Side-chain swaps in a minibinder against a fungal prolyl isomerase

The binder covers a target surface where strands present nonpolar and polar side chains, bordered by lysine-bearing loops and a helical histidine. The target is a peptidyl-prolyl cis-trans isomerase from Pezizomycotina, and the binder has 74 residues. All structures and outcomes here are computed predictions, with no binding measured.

Target sequence: MSITLHTTHGDLKIEIFCESVPKTAENFLALCASGAYDGTPFHRLIPDFMVQGGDTSQSPRNAGAENPIPKGGTSIWGSSFEDEIRTPALRHSGRGMVSMANKGPGTNASQFFITFKDAPHLDGKNTVFGRVLDGAEEGGTLEKMESVAVDKKYRPKEEKIVLQSVTIHANPLAE

Starting binder: SEEDEENEAFFLSMSKEERKKFVMHLIVIIFMDGEEELYEAAAKDLGLSVEKVKKIADALEGKLPKYLELVGRQ

Here is the predicted structure of the unmutated complex.
């Protein structure tokens, strides 16, 4: 299965490893399909490392909601869920790997990151659940995102990077 | 600053394994916007005070890519 993230800085086509990491894939794809990620920022960007986003509490639809999404975002189940570590097959092995941000074992919710280069120090700690199929190349979307100026906390300063919407494709091999 | 230089020097004086641990904690702290419990976890794991962890984190934060490279060379 593949999806396309439509961002203010271009499209990223991503393969989702549904068979290898089924719970993580279910959470991510359901959050995409429900519009939970629509309008959320990539709020952290560390050059030569990764760009982070997917805080569903920052979605415009959460503003004024009767049942607001907790700060930091939540999974489709409303609680954190277990890691799905598939080393050595799934690793932060290069640019364009897609993985879950967390705050320790079993703390996955909604936030994810996309690597700018290999990050082997995260292998065994963060669930790798996808890879960029299109947009990680030189001059592509990921490079445009990486070029955004950040402050000392690695937050985009004036140029915001926004995940506008997601297209879900039935077959990653369909291209 | 002189305080940032002192705390960076402290970090560099740590063992290779301790530096790896610190950087891994710093990544998690950054992922979750510096929640207090994350500084406490790092302090416990490294045998440092929470205040010392925060000072080292402040000294390293703007240079994180440099320290990821340093730790990754192990």
């Amino acid at each position: 299965m593949s999806i396309t993230l439509h961002t203010t800085h271009g499209d990223l086509k991503i393969e989702i490893f549904c068979e290898s990491v089924p719970k993580t894939a279910e959470n991510f794809l359901a959050l995409c399909a429900s519009g939970a990620y629509d309008g959320t920022p990539f709020h952290r960007l560390i050059p030569d490392f990764m760009v982070q986003g997917g805080d569903t509490s920052q979605s415009p639809r959460n503003a004024g909601a009767e049942n607001p999404i907790p700060k930091g975002g939540t999974s489709i189940w409303g609680s954190s869920f277990e890691d799905e570590i598939r080393t050595p097959a799934l690793r932060h092995s290069g640019r364009g790997m897609v993985s879950m941000a967390n705050k320790g074992p079993g703390t996955n919710a909604s936030q994810f990151f996309i690597t700018f280069k290999d990050a082997p120090h995260l292998d065994g700690k963060n669930t790798v659940f996808g890879r960029v199929l299109d947009g990680a190349e030189e001059g592509g979307t990921l490079e445009k995102m990486e070029s955004v100026a950040v402050d000392k906390k690695y937050r985009p300063k004036e140029e915001k990077i926004v995940l506008q919407s997601v297209t879900i494709h039935a077959n990653p091999l369909a291209e | 600053s002189e305080e940032d230089e002192e705390n960076e020097a402290f970090f560099l004086s740590m063992s290779k394994e301790e530096r790896k641990k610190f950087v891994m904690h710093l990544i998690v702290i950054i992922f979750m916007d510096g929640e207090e419990e994350l500084y406490e976890a790092a302090a416990k794991d490294l045998g440092l005070s929470v205040e010392k962890v925060k000072k080292i984190a402040d000294a390293l934060e703007g240079k994180l890519p440099k320290y990821l490279e340093l730790v990754g060379r192990q």

Every swap is made in the binder, on the running best, which is initially the starting design.

Variant 1. The swap p.Lys63Val changes a loop lysine that grazes target Tyr154. The predicted interface becomes neither stronger nor weaker. Valine also just brushes Tyr154, suggesting that this side chain contributes little.

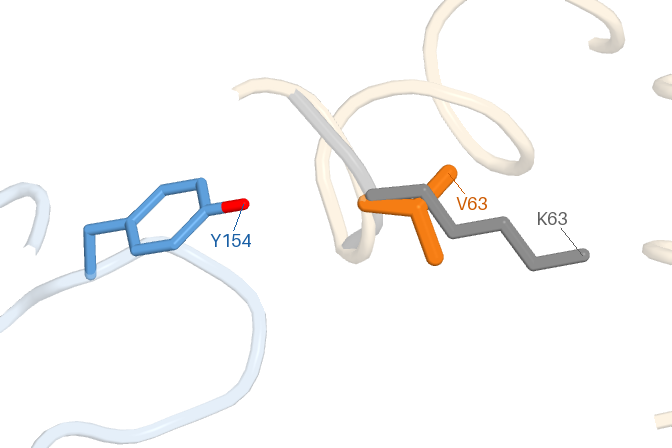
Binder p.Lys63Val beside target Tyr154, with the old side chain gray, the new one orange and the target blue. Each close-up shows one of several predicted models, with close polar atoms joined by dashes; only those that persist from model to model count as bonds in the text.

Variant 2. Here p.Met32Leu alters a helix 2 residue lying against target Asn102 and Lys103, while p.Glu35Lys replaces a loop glutamate salt-bridged to that lysine. Together they strongly disfavor predicted binding. The binder cannot be placed reliably. Leucine's branching or repulsion between the lysines could be responsible.

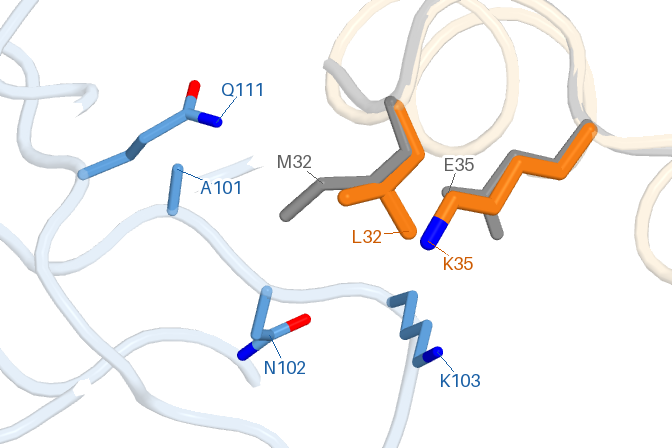
The p.Met32Leu site with target Ala101, Asn102, Lys103 and Gln111.

Variant 3. In helix 5, p.Pro65Ile replaces a proline resting on target Ile46. The variant likely ranks alongside the running best. Isoleucine additionally reaches target Asp48 and Phe49, while binder Ile27 loses Phe49, so gains and losses may cancel.

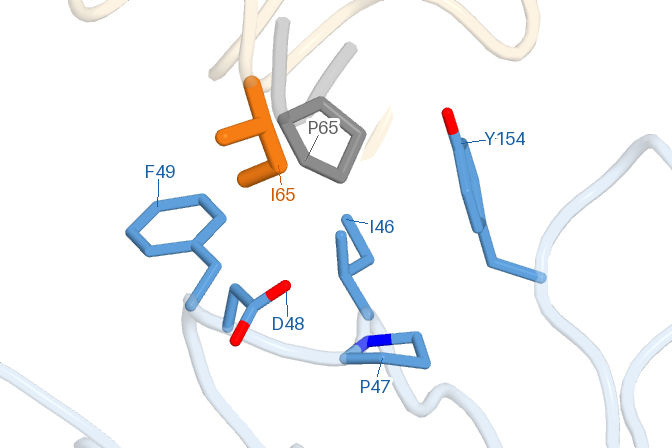
Binder p.Pro65Ile with target Ile46, Asp48 and Phe49.

Variant 4. Also in helix 5, p.Leu68Arg replaces a leucine touching target Phe49 and His121. This variant is predicted to bind far less tightly than the running best. No dependable pose emerges, plausibly because a long, charged side chain suits this aromatic patch poorly.

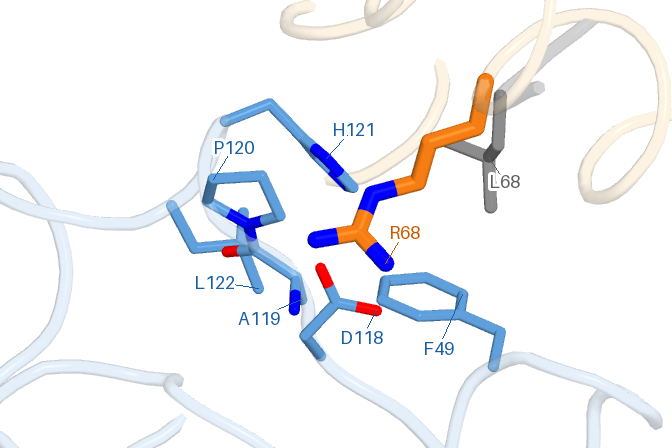
Binder p.Leu68Arg, laid onto the earlier design's pose, near target Phe49, His121 and Leu122.

Variant 5. The swap p.Phe31Arg replaces a helix 2 ring seated among target Met50, Gln52, Ala101 and Phe113, and p.Glu35Trp replaces a salt-bridge partner of target Lys103. Modelled target engagement is reduced. Arginine keeps Met50 and Gln52 but loses Ala101 and Phe113, while tryptophan lies against target Lys71 and Lys103. Charge in a largely nonpolar pocket is a probable cost, although neither swap is isolated.

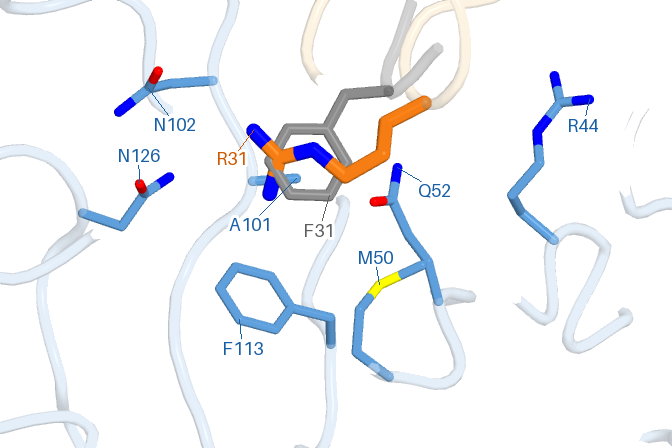
Binder p.Phe31Arg with target Met50, Gln52, Ala101 and Phe113.

Variant 6. In helix 5, p.Leu64Gly replaces a leucine that contacts target Phe49 and Tyr154 and makes a backbone hydrogen bond with the latter. The model suggests that this greatly hinders recognition of the target. The binder's placement becomes uncertain. Glycine offers no side chain for packing and may also loosen the helix.

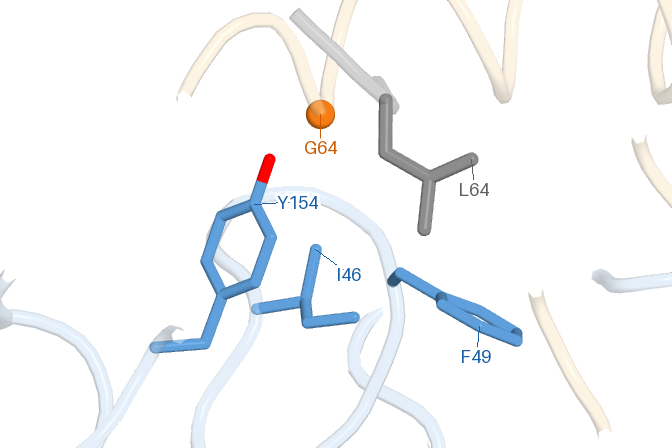
The p.Leu64Gly site with target Ile46, Phe49 and Tyr154.

Variant 7. The swap p.Phe31Met exchanges the ring among target Met50, Gln52, Ala101 and Phe113 for a thioether chain. The predicted interface becomes far stronger, and this variant is the new running best. Methionine keeps all those partners except Ala101, along with the backbone hydrogen bond to Gln52. Binder Ile30 and Pro65 both gain contact with target Tyr154. A flexible nonpolar chain may fill the pocket while letting the binder settle closer elsewhere.

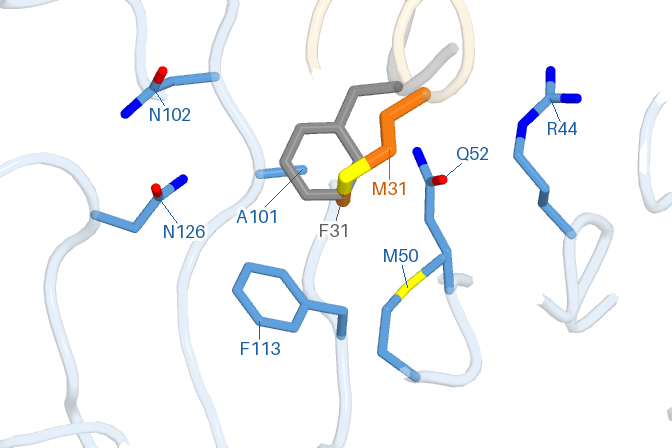
Binder p.Phe31Met with target Met50, Gln52, Ala101 and Phe113.

Variant 8. Next, p.Met31Asn replaces the methionine touching target Met50, Gln52 and Phe113. Applied to the running best, it strongly disfavors computed binding. Asparagine adds a hydrogen bond to Gln52 but gives up Met50 and Phe113. That bond apparently cannot make up for the lost nonpolar packing.

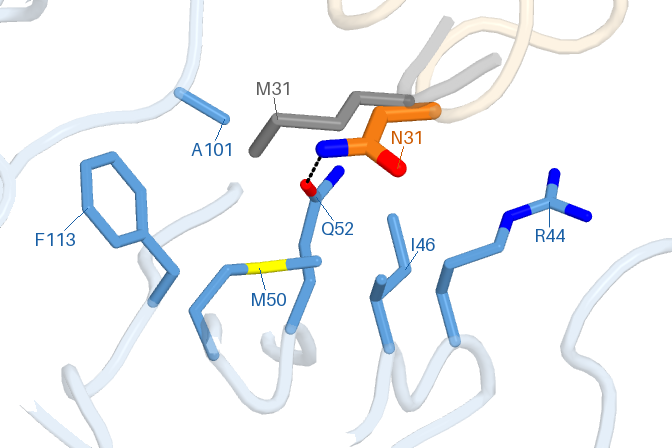
Binder p.Met31Asn with target Met50, Gln52 and Phe113.

Variant 9. The swap p.Glu35Asn puts a shorter, neutral residue in place of the glutamate paired with target Lys103. The binder likely ranks level with the running best. Asparagine finds no lasting partner, and binder Glu37 also loses its bridge to Lys103. These salt bridges seem dispensable, perhaps because water competes for the charges.

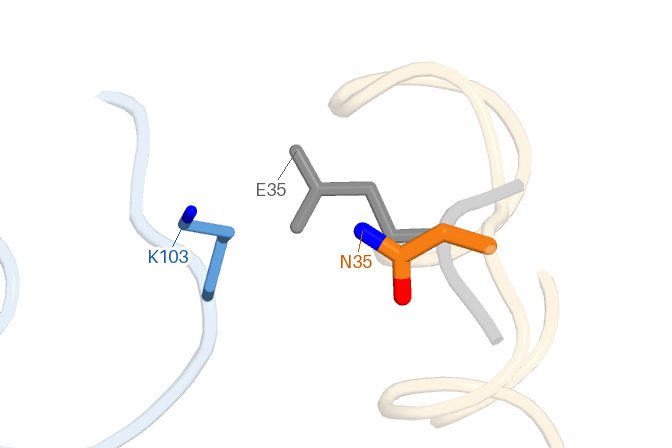
Binder p.Glu35Asn with target Lys103.

Variant 10. With p.Met32Ser, a small polar residue replaces the methionine lying along target Asn102 and Lys103. The variant is expected to bind much less tightly than the running best. Serine touches only Lys103 and is probably too short to cover this loop.

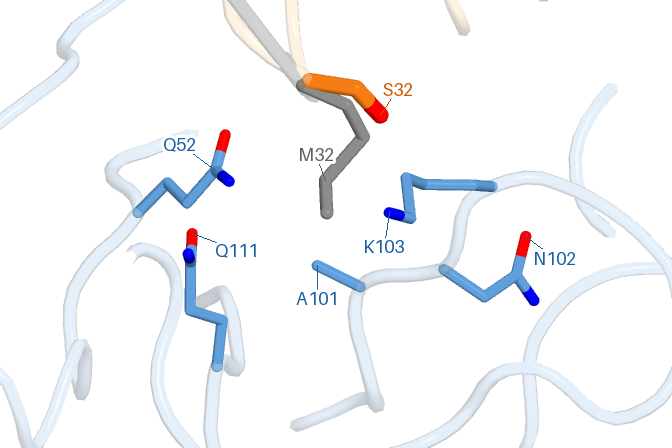
Binder p.Met32Ser with target Ala101, Asn102 and Lys103.

Variant 11. Here p.Ile30Glu changes a helix 2 residue that touches target Tyr154 and makes a backbone hydrogen bond to target Arg44, while p.Glu35Gln neutralizes a partner of target Lys103. Predicted engagement falls below that of the running best. Binder Glu30 keeps both contacts and Gln35 hydrogen-bonds to Lys103. However, binder Glu61 loses its backbone bond to Tyr154, and binder Leu68 leaves target His121. These indirect losses may matter, but cannot be assigned to either swap.

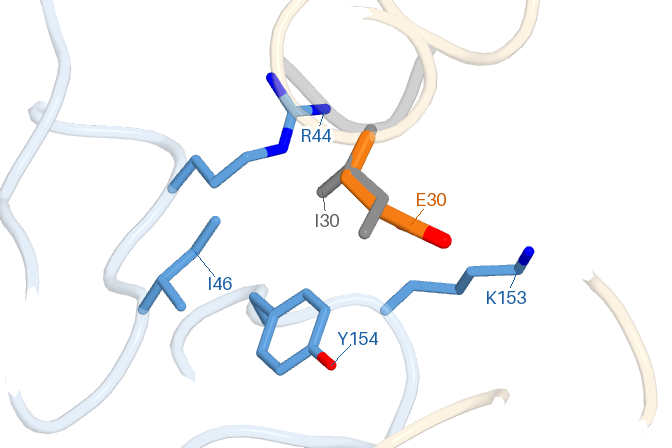
Binder p.Ile30Glu with target Arg44, Ile46, Lys153 and Tyr154.

Variant 12. This variant combines p.Glu35Gln, at the salt bridge to target Lys103, with p.Lys63Val, at the glancing contact with target Tyr154. The model suggests that the pair severely hinders recognition. Glutamine hydrogen-bonds to Lys103 and valine skims Tyr154. Binder Pro65 loses target Ile46, and binder Val71 takes over from Leu68 against target His121. The contacts do not explain so large a drop, given that each position tolerates an earlier single swap.

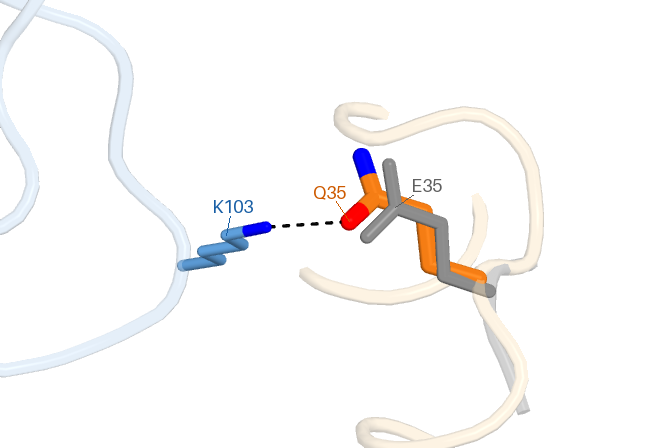
Binder p.Glu35Gln with target Lys103.

Variant 13. In helix 2, p.Ile27His replaces an isoleucine resting on target Phe49, while p.Glu35Asp shortens the loop acid paired with target Lys103. The computed interface becomes far weaker. Histidine meets target Leu122 instead of Phe49. Aspartate keeps the salt bridge, though binder Glu37 loses its own. Lost nonpolar packing at position 27 is a plausible cause, but the two swaps are not separated.

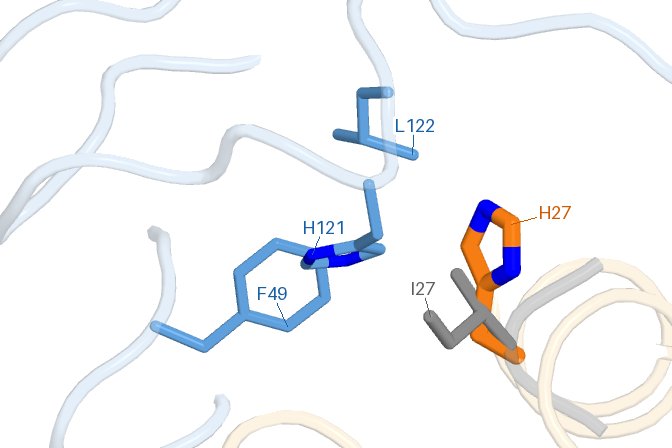
Binder p.Ile27His with target Phe49, His121 and Leu122.

Variant 14. The swap p.Met32Phe replaces the methionine against target Asn102 and Lys103, and p.Gly72Leu replaces a helix 5 glycine with no persistent target contact. Together they favor predicted binding, and both enter the running best. Phenylalanine keeps the methionine's partners and adds target Ala101, which binder Met31 now touches too. Leucine reaches target His121. Broader packing at either site, or both, could explain the gain.

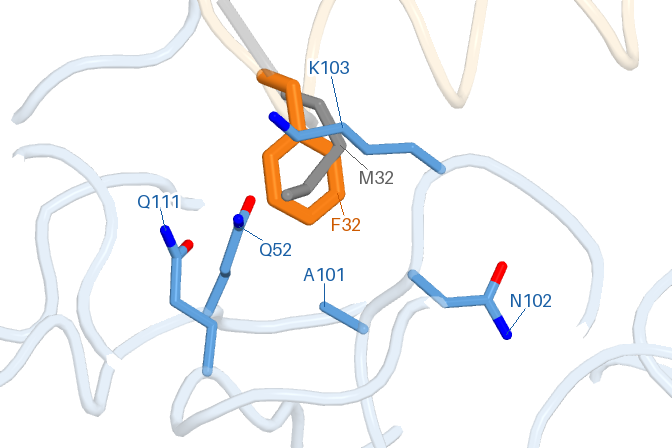
Binder p.Met32Phe with target Ala101, Asn102 and Lys103.

Variant 15. Here p.Leu46Gln changes a helix 3 residue without a regular target partner, and p.Leu68Met changes the leucine on target Phe49 and His121. The variant likely ranks alongside the running best, which is retained. Glutamine remains unengaged, and methionine holds Phe49 but not His121. Target Lys117 gains a salt bridge to binder Glu69 but also lies near the like charge of binder Arg73. Methionine's nonpolar character probably suffices here.

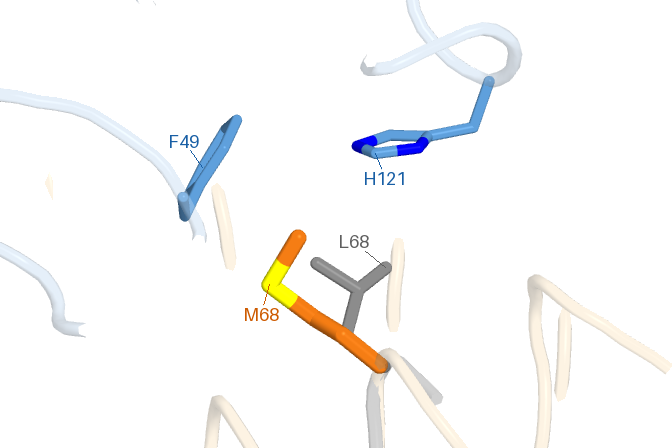
Binder p.Leu68Met with target Phe49 and His121.

Variant 16. The swap p.Ile27Tyr places an aromatic ring where isoleucine meets target Phe49. This variant is predicted to bind less tightly than the running best. Tyrosine touches target Phe49, His121 and Leu122, while binder Met31 loses target Ala101. Despite its wider reach, the bulky ring may disturb the seating of helix 2.

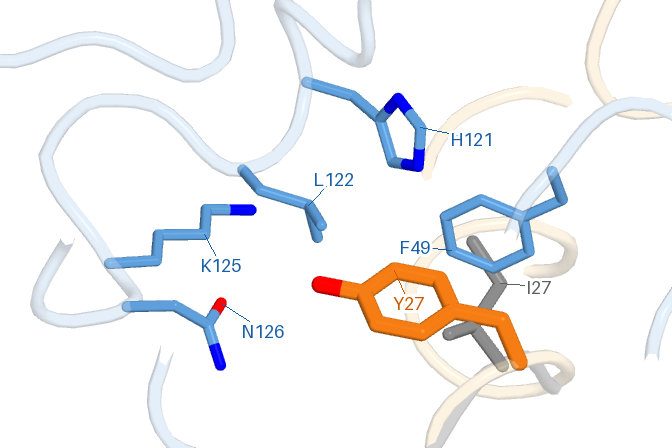
Binder p.Ile27Tyr with target Phe49, His121 and Leu122.

Variant 17. The swap p.Lys63Arg changes a loop residue that now makes a backbone hydrogen bond to target Tyr154. Modelled engagement is comparable to that of the running best, which stays unchanged. Arginine preserves the bond, presumably because it depends little on the side chain.

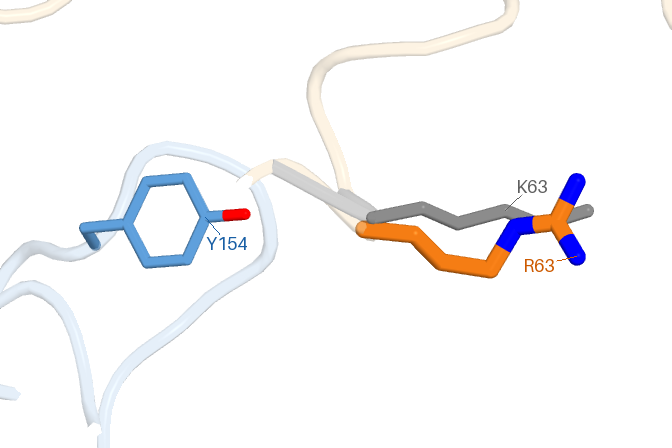
Binder p.Lys63Arg with target Tyr154.

Variant 18. With p.Phe32Ile, a branched aliphatic residue replaces the ring on target Ala101, Asn102 and Lys103. The model suggests that this greatly hinders recognition. Isoleucine keeps Asn102 and Lys103 but misses Ala101. Methionine serves with those same partners, so isoleucine's shorter, branched shape may matter more than the lost contact.

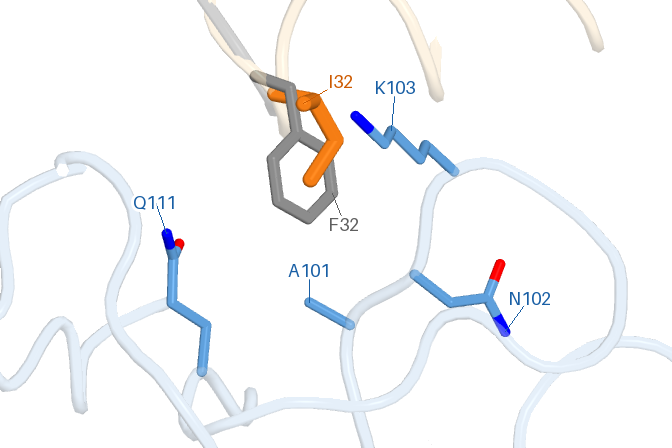
Binder p.Phe32Ile with target Ala101, Asn102 and Lys103.

The overall best is variant 14, which carries p.Phe31Met, p.Met32Phe and p.Gly72Leu. It ranks far above the start in predicted binding, and its interface is modelled with confidence.

Final binder: SEEDEENEAFFLSMSKEERKKFVMHLIVIIMFDGEEELYEAAAKDLGLSVEKVKKIADALEGKLPKYLELVLRQ

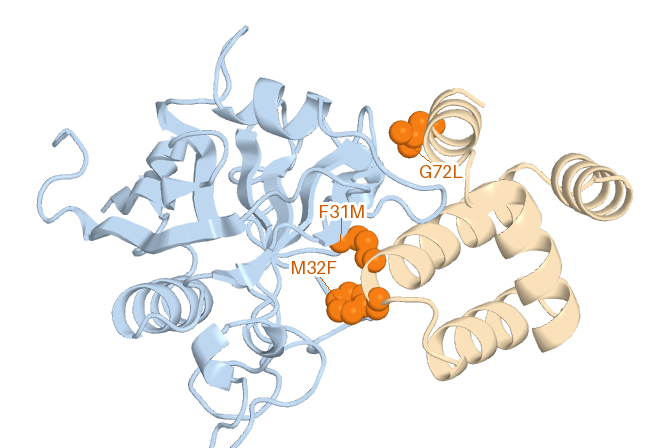
The final complex, with the target pale blue, the binder pale orange and side chains that differ from the start as orange spheres.

Against this target, the predictions favor well-fitted nonpolar side chains on binder helices 2 and 5. Position 31 does best with flexible methionine against target Met50, Gln52 and Phe113. Position 32 suits phenylalanine or methionine along the target's Ala101–Lys103 loop, with the best design pairing Phe32 with binder Leu72 on target His121. Around target Ile46, Phe49 and Tyr154, the predictions favor isoleucine at binder position 27, leucine at 64, and leucine or methionine at 68. Backbone hydrogen bonds to target Arg44, Gln52 and Tyr154 accompany this packing.

The predictions disfavor small polar residues at binder positions 31 and 32, isoleucine at 32, bulky rings at 27, glycine at 64 and arginine at 68. Positions 35, 63 and 65 accept the single swaps tested, but changing 35 and 63 together can be costly.